# Replacing Residues in a Minibinder for a DUF4143 Domain-Containing Protein

Target, a DUF4143 domain-containing protein from Acidobacteriota: MWGAAAGPLGGPILETAVLLQIVKAFVSRGEEPRIYFWRASAGAEVDLVVATGGKLIPIEVKLSSTPRPAMANWIRVFREDLGEKAAPSFVIHPGEVRLPLAPHVVALPFSEL

Starting minibinder: MSRREVELVAEYLGLPEEEVLNDPDFSRMMKLYFLMAGALGYTPSKEDMREVYEVFRSKGRFFFPFPRRFLEYLRRR

Structure prediction before any mutation:
Amino acid sequence: MWGAAAGPLGGPILETAVLLQIVKAFVSRGEEPRIYFWRASAGAEVDLVVATGGKLIPIEVKLSSTPRPAMANWIRVFREDLGEKAAPSFVIHPGEVRLPLAPHVVALPFSEL
Amino acid sequence: MSRREVELVAEYLGLPEEEVLNDPDFSRMMKLYFLMAGALGYTPSKEDMREVYEVFRSKGRFFFPFPRRFLEYLRRR
């Protein structure tokens, strides 16, 4: 199933796989999942926001295996808006490279999630 | 959502299909839910869909609801 992430429906499939891993983490701790979608009035969107420890973790999911700084653009908007509530943030991708894209924003391979 | 999934949601909620599709946030939420359920071999129930819909309407369109039966199924896996 997850091997189909690169196809025409790859975005929703990869996002679903990321979501499941997060939900499993909450459930394994005996906690109710606290997950949100985020959209600003100016059209900025972050795929998932996870609320834990009094902080908000913004997560983008990108199909590209080659992470680029522009992929962190909406997370940077989120972090500016939320200030101290914003936790370290991630751009999840199907490639193998882990690297920083911006202050407090890391491109993280799905396999390391 | 597939056309089949839209028909199922509309039937279970007692809504016209156009109302199911009218809200892109609800449509995205249901699509993700169906994809998660499919990945786990879980069959969404009528009560699951009602629970998702009720939370979506009451707690706001940006909170992602997880039906209790779905979470219990996942906990056992």

Every structure here was modeled rather than measured, so each effect on binding is a prediction.

## 1. Ala39→Leu

The Ala39→Leu variant was predicted to bind the target better than the starting design. In the binder's third helix, alanine had touched the target's Trp2, whereas leucine rested against target Thr16. The larger nonpolar side chain probably covered more of the target's helix. This variant became the parent, the design on which further replacements were made.

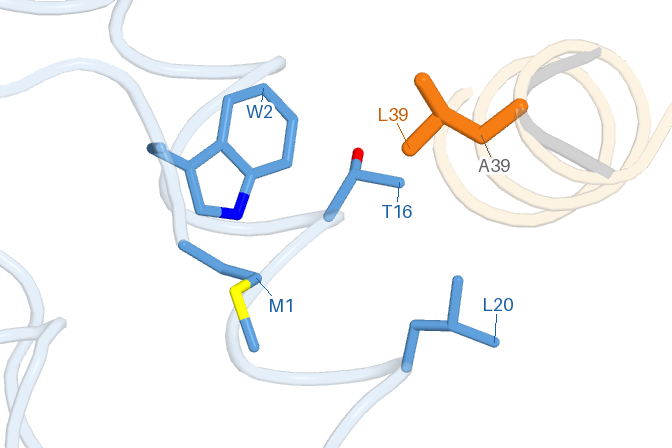
Ala39→Leu beside target Trp2, Thr16 and Leu20, with the old side chain in gray, the new one in orange and target residues in blue. The close-ups each come from a single predicted structure, whose polar contacts are dashed; a bond that most other predictions lack is treated as absent in the text.

## 2. Leu32→Tyr

When Leu32→Tyr went into the binder, predicted affinity held about level. Leucine, also in the third helix, had packed against target Glu15, Leu19 and Phe37. Tyrosine added a hydrogen bond to Glu15 but left Phe37, while binder Arg28 lost its salt bridge to Glu15. The gains and losses may have canceled, and the parent stayed.

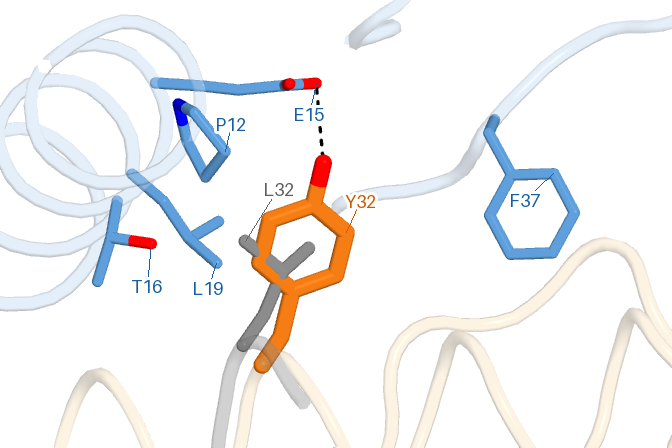
Leu32→Tyr among target Glu15, Leu19 and Phe37.

## 3. Leu35→Gly

Next came Leu35→Gly, which helped modeled binding. Leucine had lain against target Pro12 and Thr16, while glycine only grazed Thr16. The contacts did not explain the gain, especially as glycine usually destabilizes a helix, though removing bulk may have eased crowding. Gly35 was carried forward.

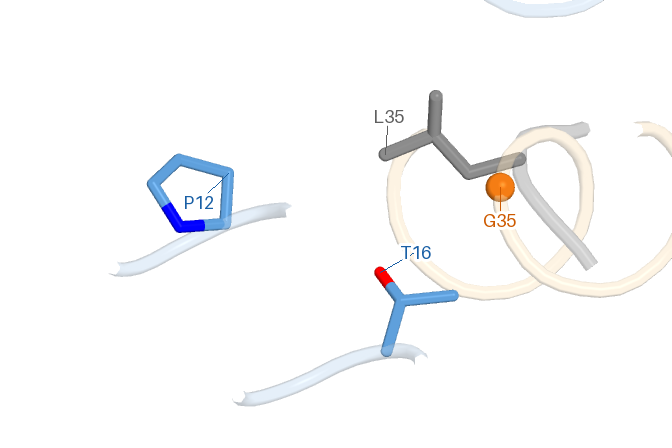
Leu35→Gly opposite target Pro12 and Thr16.

## 4. Phe62→Pro

The computed outcome for Phe62→Pro, relative to the parent, was a loss. Both residues, at this position in a binder loop, packed against target Phe37 and formed a backbone hydrogen bond with it. Unchanged contacts left the cause unclear, although proline offers less surface and restricts the backbone. Phe62 was retained.

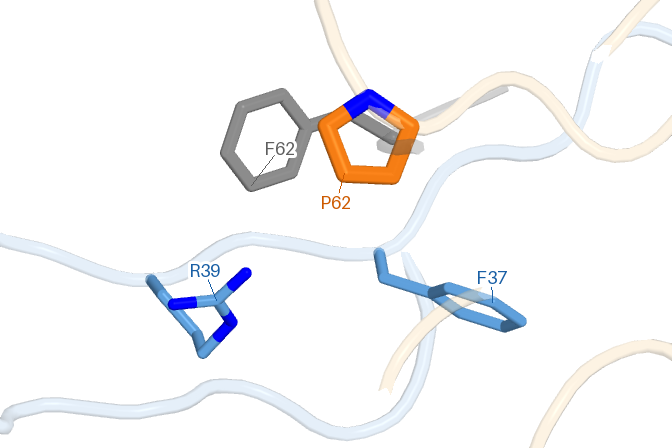
Phe62→Pro near target Phe37 and Arg39.

## 5. Met36→Leu

The Met36→Leu variant looked like a weaker binder than the parent in the prediction. From the third helix, leucine reached the same target residues as methionine: Thr16, Leu19 and Leu20. The difference may have been one of shape, since a flexible, unbranched methionine can settle where a branched leucine fits awkwardly. The replacement was dropped.

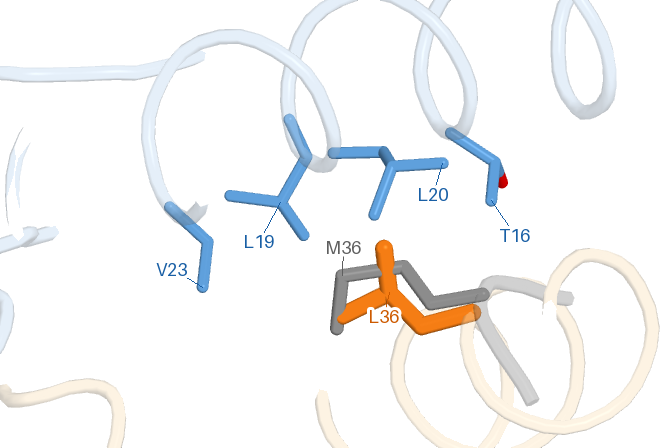
Met36→Leu against target Thr16, Leu19 and Leu20.

## 6. Phe63→Arg and Phe64→Leu

Against this target, the variant carrying Phe63→Arg and Phe64→Leu was a better predicted binder than the parent. In the binder's loop, Arg63 kept phenylalanine's contact with target Tyr36 and added one with target Arg34, despite their like charges. Leu64 preserved the backbone hydrogen bond to target Ile35 and the packing on Ile35 and Phe37, trading Leu19 for Tyr36.

Elsewhere, binder Phe66 reached target Leu19, binder Asp25 met target Phe37, and binder Arg28 gained a salt bridge to target Asp47, although binder Phe62 lost its backbone hydrogen bond. The benefit may have come from this wider resettling, and neither replacement could be credited alone. Both entered the parent.

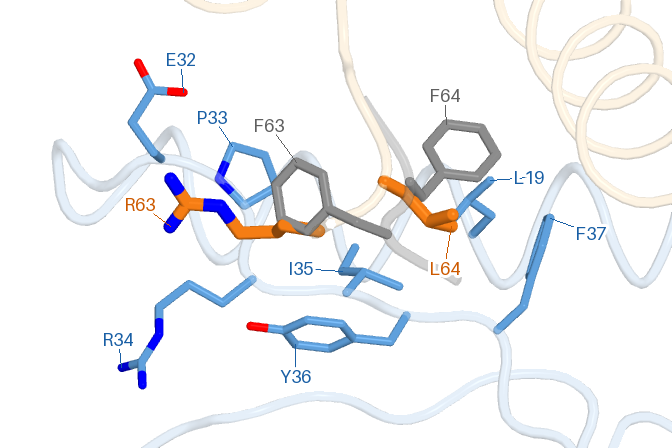
Phe63→Arg and Phe64→Leu along target Arg34, Ile35, Tyr36 and Phe37.

## 7. Phe56→Met and Leu74→Gly

With Phe56→Met and Leu74→Gly in the binder, predicted affinity fell sharply. No reliable bound arrangement emerged, so new contacts could not be assigned. In the parent, Leu74 of the fifth helix had covered target Leu20, Val23, Lys24 and Val27, which glycine has no side chain to do. Phe56, in the fourth helix, had no lasting target contact but might have supported the fold. Either change could have contributed, and neither was kept.

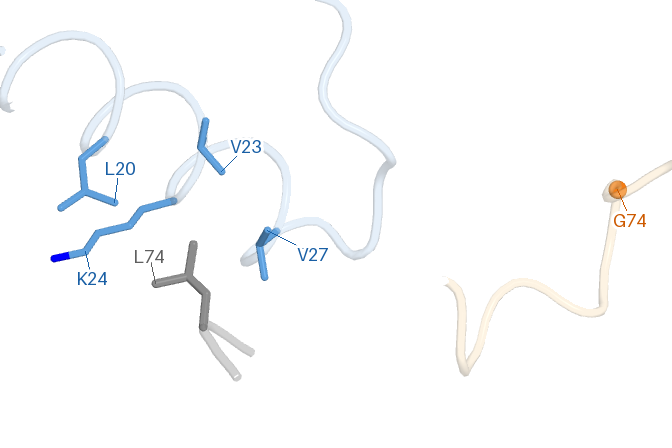
Leu74→Gly near target Leu20, Val23, Lys24 and Val27, with the variant laid onto the parent's pose.

## 8. Asp25→Trp

Consider Asp25→Trp, which badly hurt modeled binding. Aspartate, in the third helix, had touched target Phe37 and formed a salt bridge with target Arg39. Tryptophan lay against both but carried no charge to pair with the arginine. Its bulk apparently could not make up for that, so the parent kept Asp25.

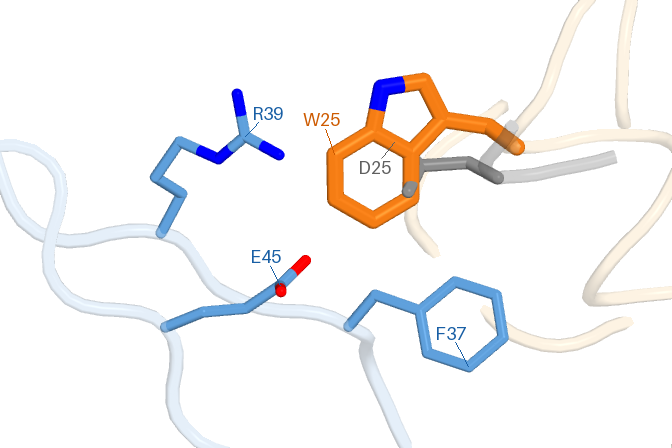
Asp25→Trp beside target Phe37 and Arg39.

## 9. Leu40→Lys

For Leu40→Lys, the predicted result against the parent was a loss. Lysine maintained this third-helix position's contact with target Leu20 but brought a positive charge close to target Lys24. Binder Leu74 lost its contact with that lysine, and binder Arg28 lost its salt bridge to target Asp47. Repulsion at a largely nonpolar patch was a plausible cause, and Leu40 remained.

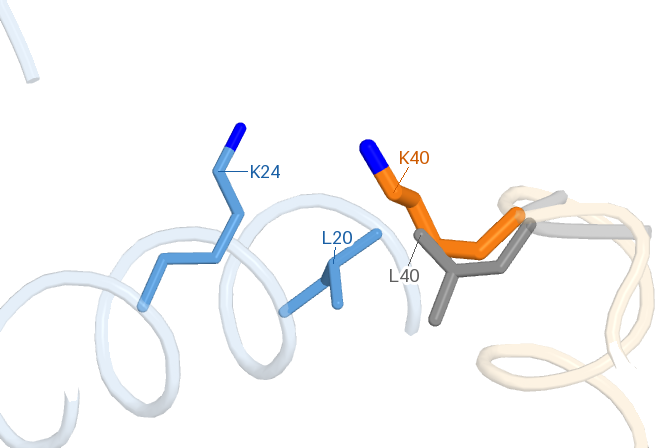
Leu40→Lys next to target Leu20 and Lys24.

## 10. Asp25→Glu

The Asp25→Glu variant appeared, in the model, to bind less well than the parent. Glutamate preserved the salt bridge to target Arg39 but no longer touched target Phe37. Together with the larger setback from tryptophan, this suggested that the position needed both a negative charge and a short side chain. Glutamate was not adopted.

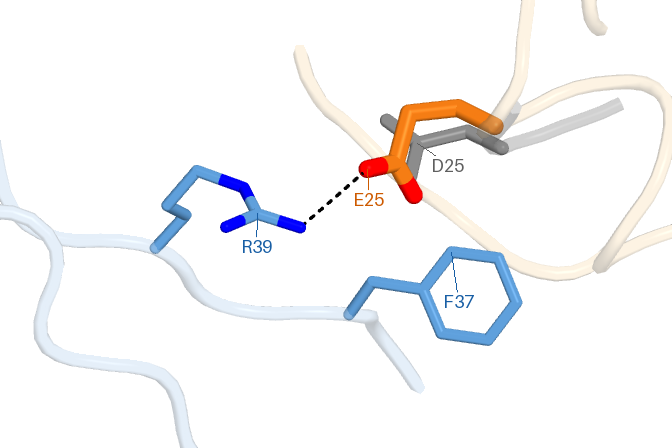
Asp25→Glu with target Phe37 and Arg39.

## 11. Phe66→Tyr and Leu71→Tyr

The variant with Phe66→Tyr and Leu71→Tyr was expected to bind the target far worse than the parent. From the binder's loop, Phe66 had touched target Leu19, Val23, Pro33 and Ile35, but Tyr66 reached only Pro33. In the fifth helix, position 71 shifted from target Pro33 to Val27. Burying a hydroxyl among nonpolar residues is costly, which may have displaced Tyr66, though the pairing prevented blaming one replacement. Both were discarded.

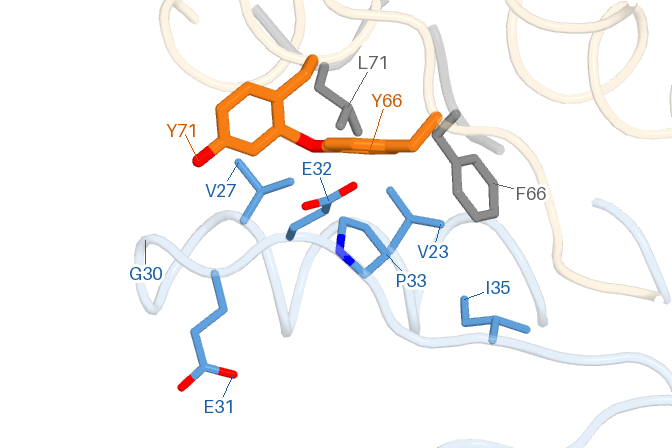
Phe66→Tyr and Leu71→Tyr around target Val23, Val27, Pro33 and Ile35.

## 12. Leu32→Thr

Once Leu32→Thr was introduced, computed affinity dropped steeply. The parent's leucine had spanned target Glu15, Thr16, Leu19 and Phe37, while threonine touched only Phe37. Binder Arg28 also lost its salt bridge to target Glu15 and its hydrogen bond to the backbone of target Asp47. Threonine was probably too short to fill a space that the larger tyrosine had earlier occupied tolerably. Leu32 stayed.

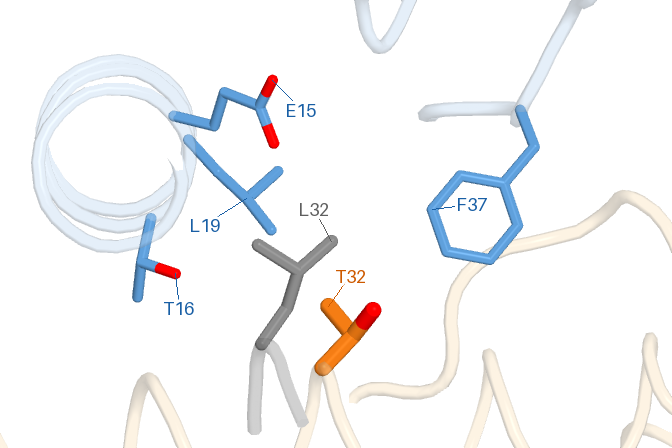
Leu32→Thr facing target Glu15, Thr16, Leu19 and Phe37.

## 13. Arg28→Gln and Met29→Gln

Now take Arg28→Gln with Met29→Gln, a third-helix pair that greatly weakened predicted binding. Arg28 had formed salt bridges with target Glu15 and Asp47, hydrogen-bonded to the Asp47 backbone and leaned on target Phe37. The shorter, neutral Gln28 made no stable contact. Gln29 still touched Phe37, as methionine had, but binder Leu32 lost hold of target Glu15 and Phe37. Losing the charge pairs was a likely factor, although its share was not isolated. The parent was unchanged.

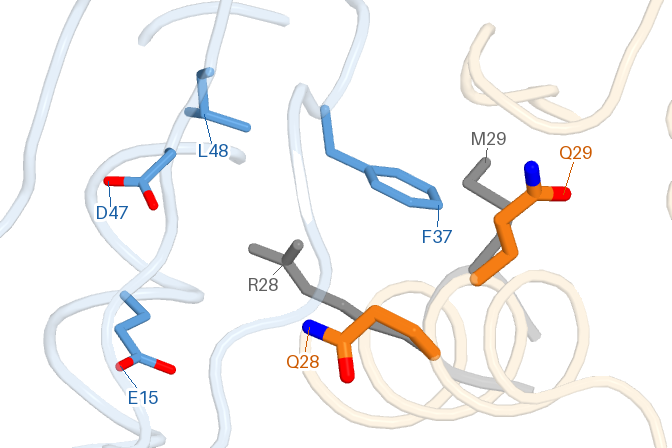
Arg28→Gln and Met29→Gln near target Glu15, Phe37 and Asp47.

## 14. Met29→Ala

Compared with the parent, the modeled outcome for Met29→Ala was a large loss. Methionine had packed against target Phe37, which alanine scarcely reached. Binder Arg28 also lost its salt bridge to target Asp47, and binder Phe66 slipped off target Leu19. A long nonpolar side chain on the aromatic ring seemed important, so the polar Gln29 might also have contributed to the previous result. Met29 was kept.

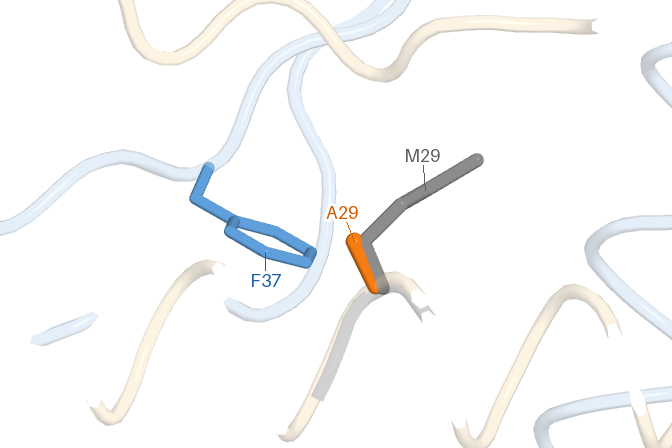
Met29→Ala opposite target Phe37.

## 15. Leu32→Tyr and Arg63→Lys

The variant combining Leu32→Tyr and Arg63→Lys looked far weaker than the parent in predicted binding. Tyr32 hydrogen-bonded to target Glu15 and touched Leu19 and Leu48, but gave up Thr16 and Phe37. Binder Arg28 again lost its salt bridge to Glu15, and it came near the like-charged target Arg39. Lys63 kept target Tyr36 but left Arg34. Tyrosine alone had been roughly neutral, but in an earlier parent, so the loss could not be pinned on lysine. Neither replacement was carried forward.

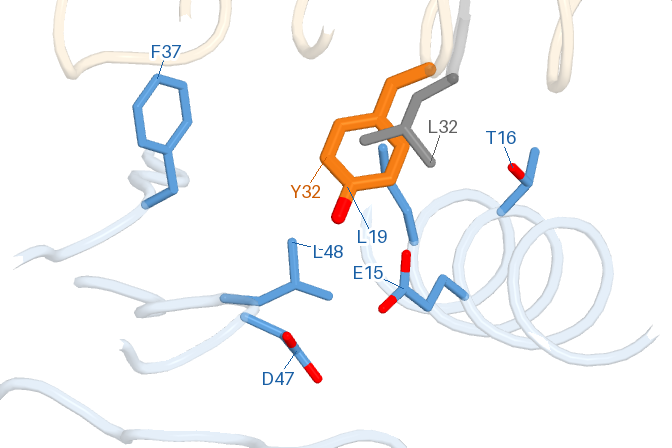
Leu32→Tyr among target Glu15, Leu19, Phe37 and Leu48.

## 16. Phe66→Leu and Leu74→Phe

Toward the target, the variant with Phe66→Leu and Leu74→Phe was a much poorer predicted binder than the parent. The model gave no trustworthy placement, leaving the new contacts unknown. Both original residues had touched target Val23 from within a broad nonpolar patch. Swapping them preserved overall composition, so the position of each shape probably mattered, though their separate effects were unresolved. The swap was not kept.

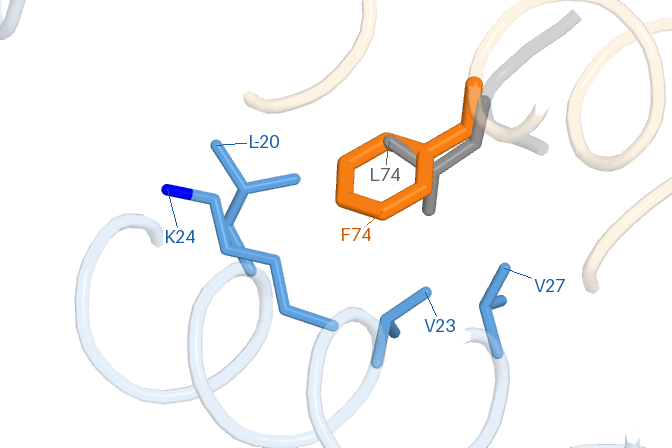
Leu74→Phe beside target Leu20, Val23, Lys24 and Val27.

## The resulting design and what the target favored

The best design was variant 6, carrying Leu35→Gly, Ala39→Leu, Phe63→Arg and Phe64→Leu. It was predicted to bind far better than the starting design, with a confidently modeled interface.

Final sequence: MSRREVELVAEYLGLPEEEVLNDPDFSRMMKLYFGMAGLLGYTPSKEDMREVYEVFRSKGRFRLPFPRRFLEYLRRR

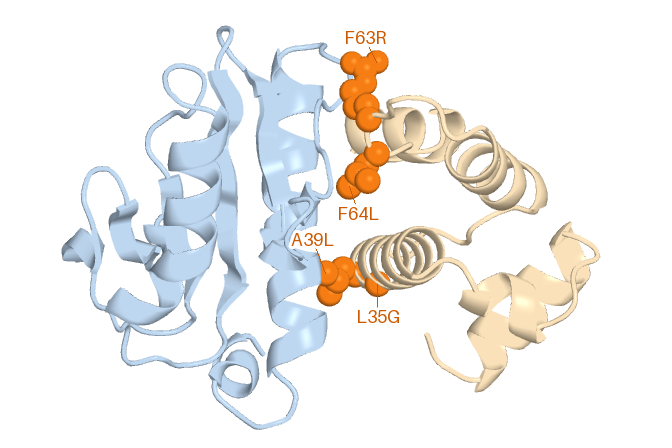
The whole final complex, with the target in pale blue, the binder in pale orange and side chains that differ from the start as orange spheres.

The predictions favored nonpolar side chains of well-matched shape over the target's helical surface from Thr16 to Val27. Binder Leu32, Met36, Leu39 and Leu40 covered the region around target Thr16, Leu19 and Leu20, with glycine preferred to leucine at binder position 35. Binder Phe66 and Leu74 met at target Val23, though they were only ever replaced in pairs of changes.

Around target Phe37, the models favored a long nonpolar Met29 and complementary charges on the binder: a short acidic Asp25 for target Arg39, and a long basic Arg28 for target Glu15 and Asp47. In the binder's loop, they preferred phenylalanine to proline at position 62, and the Arg63 and Leu64 pair, with a backbone hydrogen bond to target Ile35.

The predictions argued against shrinking binder positions 29 or 32, enlarging position 25, branching position 36 or placing a positive charge at position 40 beside target Lys24. They also counseled caution with any change that disturbed binder Arg28, Phe66 or Leu74.